# Side-chain changes in a nanobody against a TonB family protein

The target is a TonB family protein from *Sedimenticola selenatireducens*.

Target sequence: MRNLYVTQLLKHIEQFKNYPLPARKRNIEGQVKVSFSLSASGILSGLQVTGGHALLNKATQRALERALPLPPSQVPVEWPIQVSFYLKYSLSM

Starting nanobody, numbered sequentially rather than by an antibody scheme: QVQLVESGGGLVQPGRSLRLSCAASGYTISGRYMAWYRQAPGKQRELVASIYINGRTAYADSVKGRFTISRDNGKNTVYLQMNSLKPEDTAVYYCNVGLLQYWGQGTQVTVSS

Modelled complex:
Amino acid sequence: MRNLYVTQLLKHIEQFKNYPLPARKRNIEGQVKVSFSLSASGILSGLQVTGGHALLNKATQRALERALPLPPSQVPVEWPIQVSFYLKYSLSM
Amino acid sequence: QVQLVESGGGLVQPGRSLRLSCAASGYTISGRYMAWYRQAPGKQRELVASIYINGRTAYADSVKGRFTISRDNGKNTVYLQMNSLKPEDTAVYYCNVGLLQYWGQGTQVTVSS
């Protein structure tokens, strides 16, 4: 089953995504995989930010930093929860 | 480039206090997420305390009320004040800045009679 809380976390974190200007100027696009374990107290562990160009990975880690603390769950979850998703960086007109 | 140097650990009796320091170089800590982790022998590294970019702090339940995380932006240093130390606090303590994947050598804290 898909976890509604993980979907909410993605939506929350996406709000803090900024396209880094150096990557935009160089037309660097792609997606970045984010994975971590989240505790009931809102603490992240085992964070991995991989799969994209270095500029996009760094920007994604910065976006996650800006998104902290993560919102609490509105539904019961079994803690700690493993979180994994992609952030996409696309140059659209 | 980025270096994190933990210090201030030692051997202390239960109930005593220690203050750990984490000096950062090659990275400015002001306005950044900060955290302290610890790892006991044979166990996974666990998060102990955090400072968020808005300045709010959070603690693991096992240390809440006893430990205090803080920072001095002028010295580019983050601290962990550890009061009422218990044997179960025995571990190597590491700091992390900005959710970066840089780890120093850590500083050993041993709480024993």

All structures and binding outcomes here are computed, and none has been measured.

## CDR1 and CDR2 at the target helix

The I53H variant is predicted to bind about as well as the starting design, which remains the reference. In CDR2, I53 rests against E65 and R66 of the target helix, whereas histidine keeps only R66. Binder Y37 gains contact with target I43, while binder L99 loses a backbone hydrogen bond to target Q61. These effects may roughly cancel.

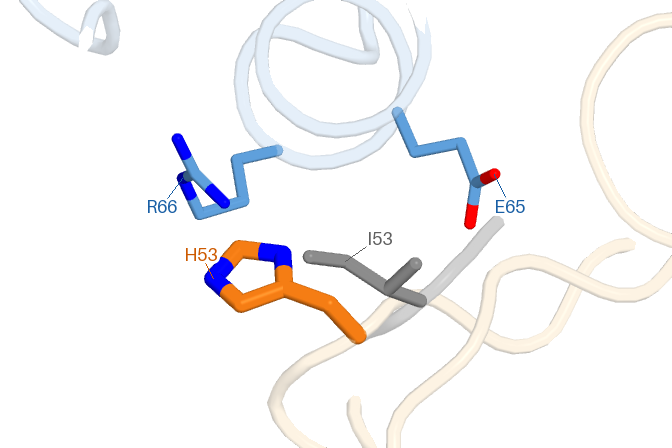
I53H beside target E65 and R66, with the old side chain gray, the new one orange and target residues blue. The close-ups each come from a single predicted structure, whose polar contacts are dashed; only those that persist from model to model count as bonds in the text.

The R32K+L100R variant is dropped, as it is predicted to bind far worse. In the reference, R32 of CDR1 forms a salt bridge with target E65 and lies against the like-charged target R62, while L100 of CDR3 grazes target Q61. The variant has no reliable placement on the target. Lysine may reproduce arginine's salt bridge poorly, or the added charge may be unwelcome near R62, but the two changes cannot be separated.

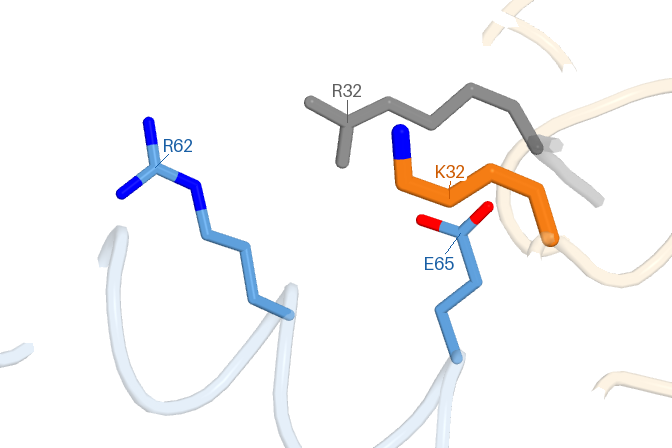
R32K with target R62 and E65.

The binder bearing I53V is predicted to outperform the reference and replaces it. Valine, one carbon smaller, keeps contact with both target E65 and R66. Elsewhere, binder Y37 meets target I43 and binder Q101 meets target L47. The compact branched side chain may let the nanobody settle more closely while still covering the aliphatic stems of the two charged residues.

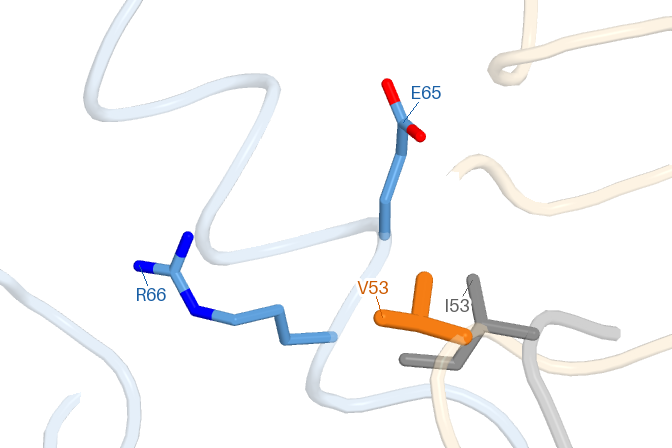
I53V with target E65 and R66.

The Y33S variant looks, in the prediction, like a worse binder than the reference. Y33 of CDR1 lies against target E65 and L68 and makes a backbone hydrogen bond to E65. Serine instead hydrogen-bonds to the backbone of target R66, and the nanobody adopts a different pose. A small polar group probably cannot replace the broad surface of the ring.

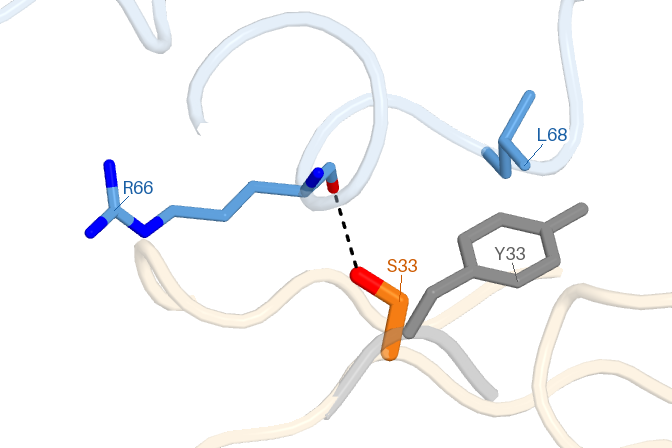
Y33S with target R66 and L68, the old binder laid onto the new pose.

## CDR2 and CDR3 at the target loops

The model estimates that Y52K+R56N+A58F boosts binding, and all three CDR2 changes are carried forward. Y52 covers target L68 and P69, whereas lysine keeps only P69. F58 lightly touches P69, where alanine had no steady contact, and position 56 stays clear of the target with either side chain.

The surrounding contacts also shift. Binder Y33 reaches P69, and framework R45 lies against target I43 and makes a backbone hydrogen bond to target S41. Binder R32 leaves target R62, binder L47 leaves target I43, and binder Q101 leaves target L47. Better enclosure of the nonpolar proline and relief of the arginine pairing could both help, but no single change can be credited.

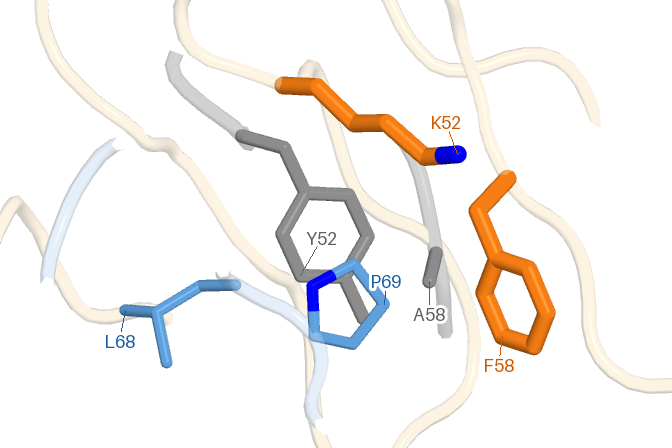
Y52K and A58F with target L68 and P69.

Given Q101D, the variant is expected to fall short of the reference in binding. Q101 of CDR3 now hydrogen-bonds to the backbone of target G46. Aspartate retains a bond there and adds contact with target S45, but binder Y33 loses P69. Partly burying a charge against this uncharged stretch may cost more than the added contact returns.

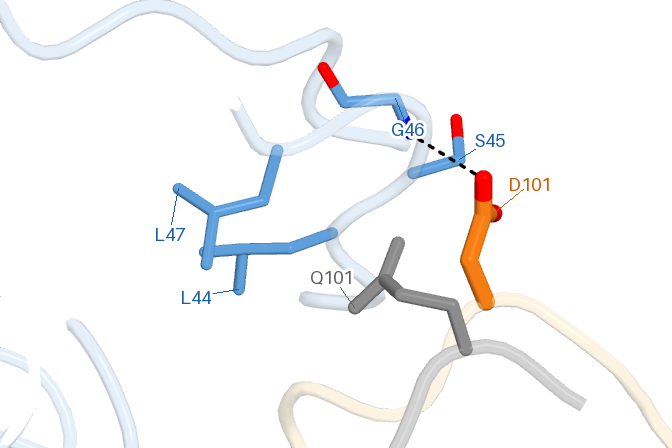
Q101D with target L44, S45, G46 and L47.

The S50Q variant is predicted to be a weaker binder than the reference. S50 of CDR2 only brushes target P69. Glutamine makes fuller contact with the proline, but framework L47 of the binder loses its own contact there. The longer polar side chain seems to displace a better-suited hydrophobic partner.

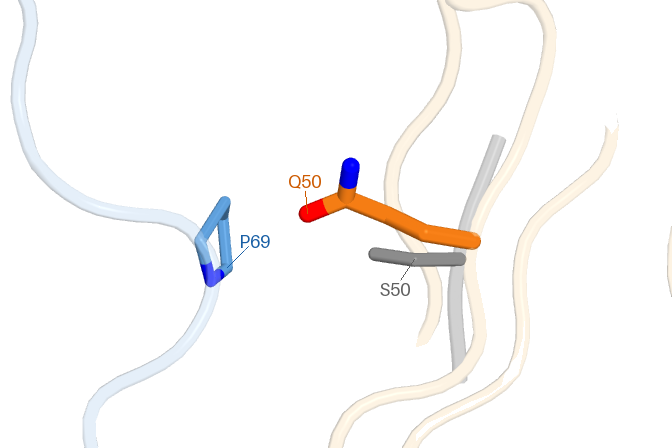
S50Q with target P69.

The S50F variant is set aside, with far worse predicted binding. Phenylalanine extends well beyond serine to meet both target L68 and P69, yet binder L47 again loses P69, and binder V53 loses target R66. Since both polar and nonpolar enlargements fare poorly, limited space is the likely constraint at position 50.

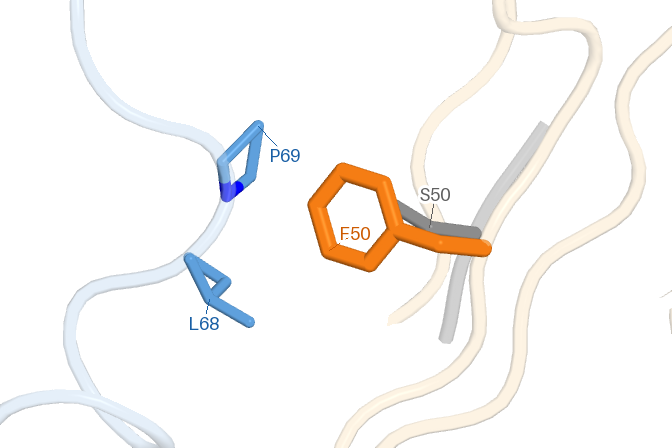
S50F with target L68 and P69.

## Around target E65 and P69

The binder bearing G31S+R32Y+F58D is predicted to underperform the reference by a wide margin, and no dependable pose emerges. Binder G31 has no steady target contact in the reference. Tyrosine at 32 cannot form the salt bridge with target E65, and aspartate at 58 replaces a ring near target P69 with a charge. Either loss is a plausible cause, although neither is isolated.

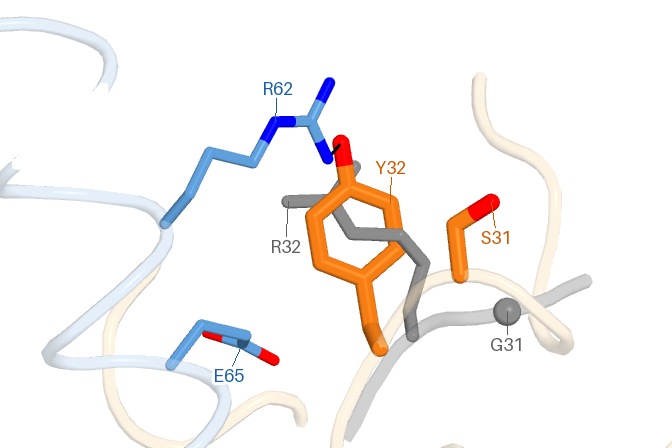
R32Y and G31S with target R62 and E65.

The K52V variant looks like a worse binder than the reference in the model. Lysine lies against target P69, while valine only skims L68 and P69. Tyrosine also reached the proline from this position, which suggests that length matters more here than hydrophobicity alone.

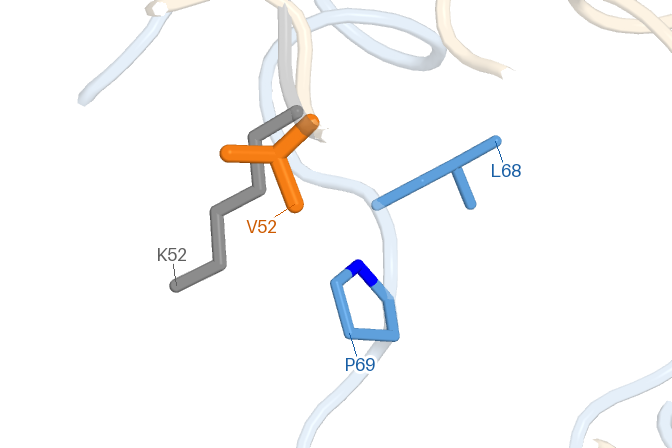
K52V with target L68 and P69.

The model estimates that V53A+F58N sharply diminishes binding. Alanine loses valine's contacts with target E65 and R66, while asparagine, like phenylalanine, just touches target P69. Binder K52 gives up P69 for a hydrogen bond to the backbone of target L68. Alanine is probably too short to reach the helix, though the loss of the ring at 58 may also contribute.

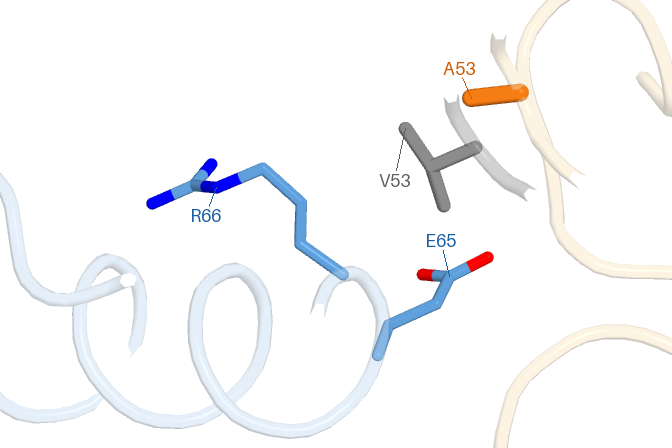
V53A with target E65 and R66.

## CDR1, CDR3 and their neighbours

Given Y33H+G98H+Q101F, the variant is expected to fall far short of the reference, and its position on the target is uncertain. Histidine shrinks the ring at 33 that covers target E65, L68 and P69. A second histidine adds bulk at 98 in CDR3, where glycine already grazes target E65 and L68. Phenylalanine at 101 has no side-chain group to hydrogen-bond with target G46. Any of these could be responsible.

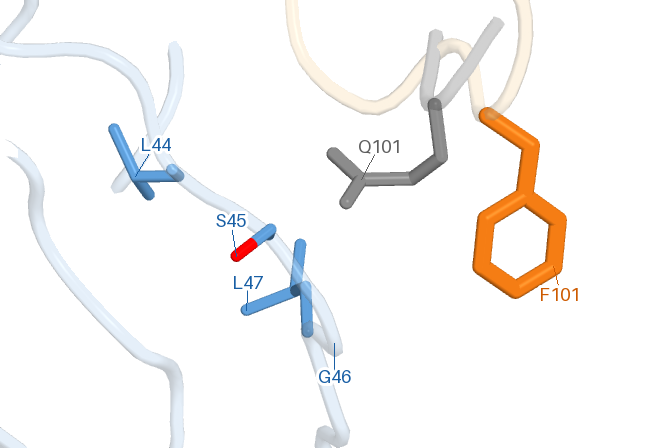
Q101F with target L44, S45, G46 and L47, the variant laid onto the earlier design's pose.

The Y33G+G98V variant is predicted to be a much weaker binder than the reference and also lacks a credible pose. Binder positions 33 and 98 both face target E65 and L68, but adding bulk at one evidently does not compensate for removing the ring from the other. Valine might also strain a CDR3 backbone suited to glycine.

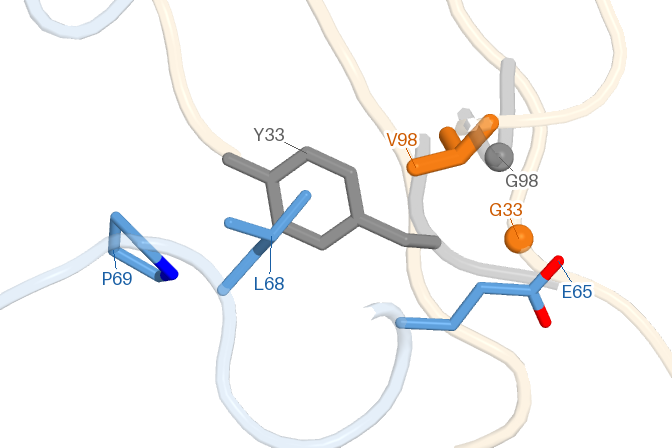
Y33G and G98V with target E65, L68 and P69.

The Y27Q+L100N variant is kept as the new reference, since it is predicted to bind better. Neither position 27 in CDR1 nor position 100 in CDR3 steadily touches the target, before or after. The only new contact is binder R32 lying against target E65, in addition to their salt bridge. An indirect effect on loop shape is possible, but the contacts do not clearly explain the gain.

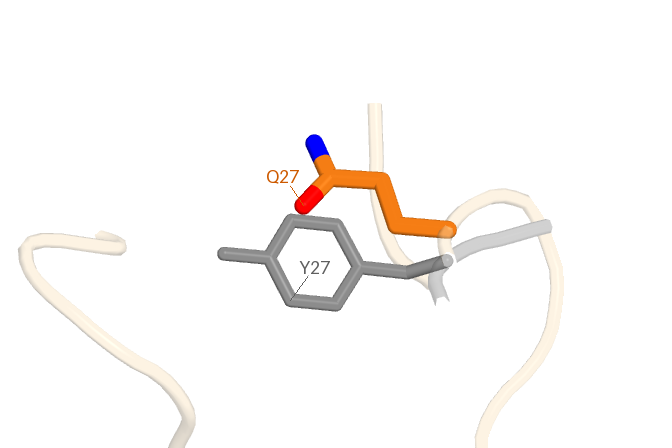
Y27Q, with no target residue close enough to be drawn.

The binder bearing Y33G alone is predicted to underperform the reference severely. With the ring that covers target E65, L68 and P69 removed, no trustworthy pose is found. This isolates the importance of Y33 and suggests that its loss could account for the Y33G+G98V result without any harm from valine.

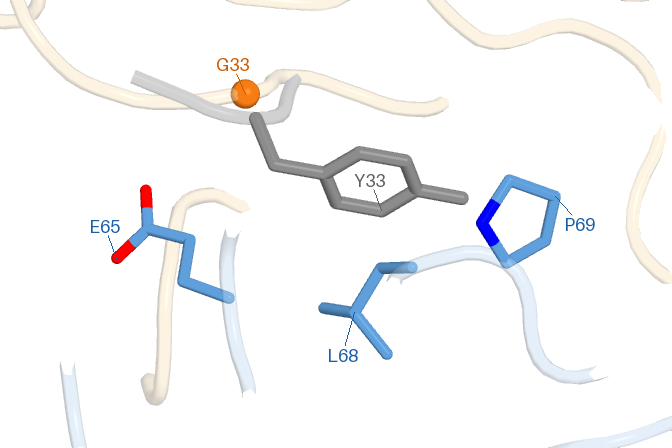
Y33G with target E65, L68 and P69, the variant laid onto the earlier design's pose.

The G31D+V53I+Q101T variant looks like a far worse binder than the reference in the prediction. Binder position 31 remains out of steady contact. Isoleucine at 53 loses target E65 and R66, although it reached both in the starting design, so its size alone does not explain the loss. Threonine at 101 only grazes target L44, giving up glutamine's contact with S45 and hydrogen bond to G46. Binder L47 and K52 both leave target P69. The interface appears to loosen throughout, with no one change singled out.

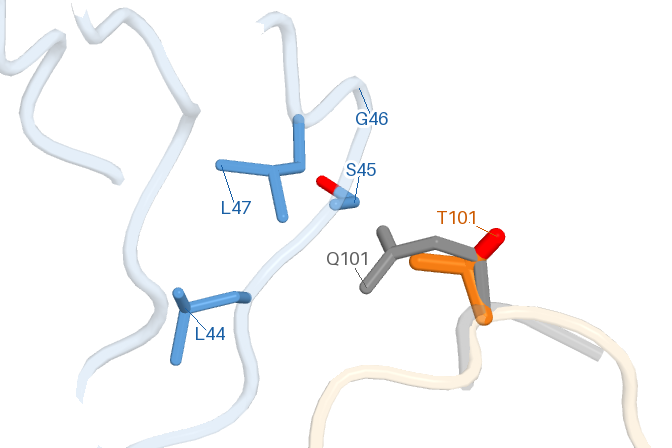
Q101T with target L44, S45, G46 and L47.

## The assembled interface

The best design carries Y27Q+Y52K+I53V+R56N+A58F+L100N. It is predicted to bind far better than the starting nanobody, and its interface is modelled with confidence.

Final sequence: QVQLVESGGGLVQPGRSLRLSCAASGQTISGRYMAWYRQAPGKQRELVASIKVNGNTFYADSVKGRFTISRDNGKNTVYLQMNSLKPEDTAVYYCNVGLNQYWGQGTQVTVSS

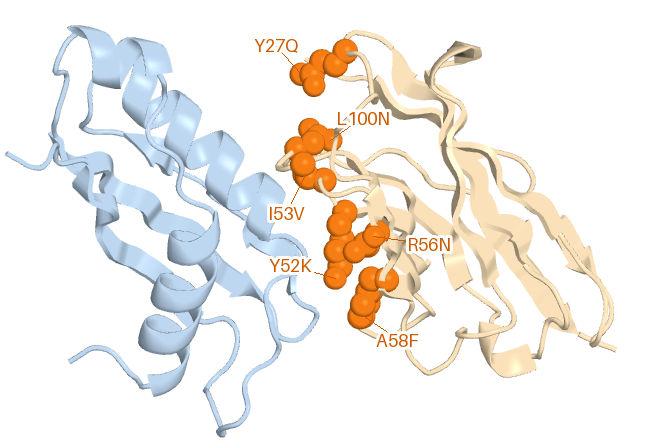
The final complex, with the target pale blue, the binder pale orange and side chains that differ from the start as orange spheres.

At the target helix and adjoining loop, the predictions favor a large aromatic residue at binder position 33, where tyrosine spans E65, L68 and P69. They favor arginine at 32 to pair with E65, although it was only replaced alongside other changes, and a compact branched valine at 53 against E65 and R66. Binder L99, never varied, provides broad hydrophobic contact with target L47, Q61, L64, E65 and L68.

Around target P69, the favored arrangement combines binder L47, a long side chain such as lysine at 52, and F58, with a small serine at 50 leaving them room. Along the target strand and its flanking loops, framework Y37 and R45 cover I43, and R45 also hydrogen-bonds to S41. A neutral glutamine is favored at 101, where it reaches target S45 and the G46 backbone.

The predictions argue against removing the ring at 33, enlarging 50, shortening 52 or placing an acid at 101. Less certainly, they disfavor alanine at 53 and bulk at 98. A new contact is no guarantee of better predicted binding, especially when it displaces a neighbour from target P69.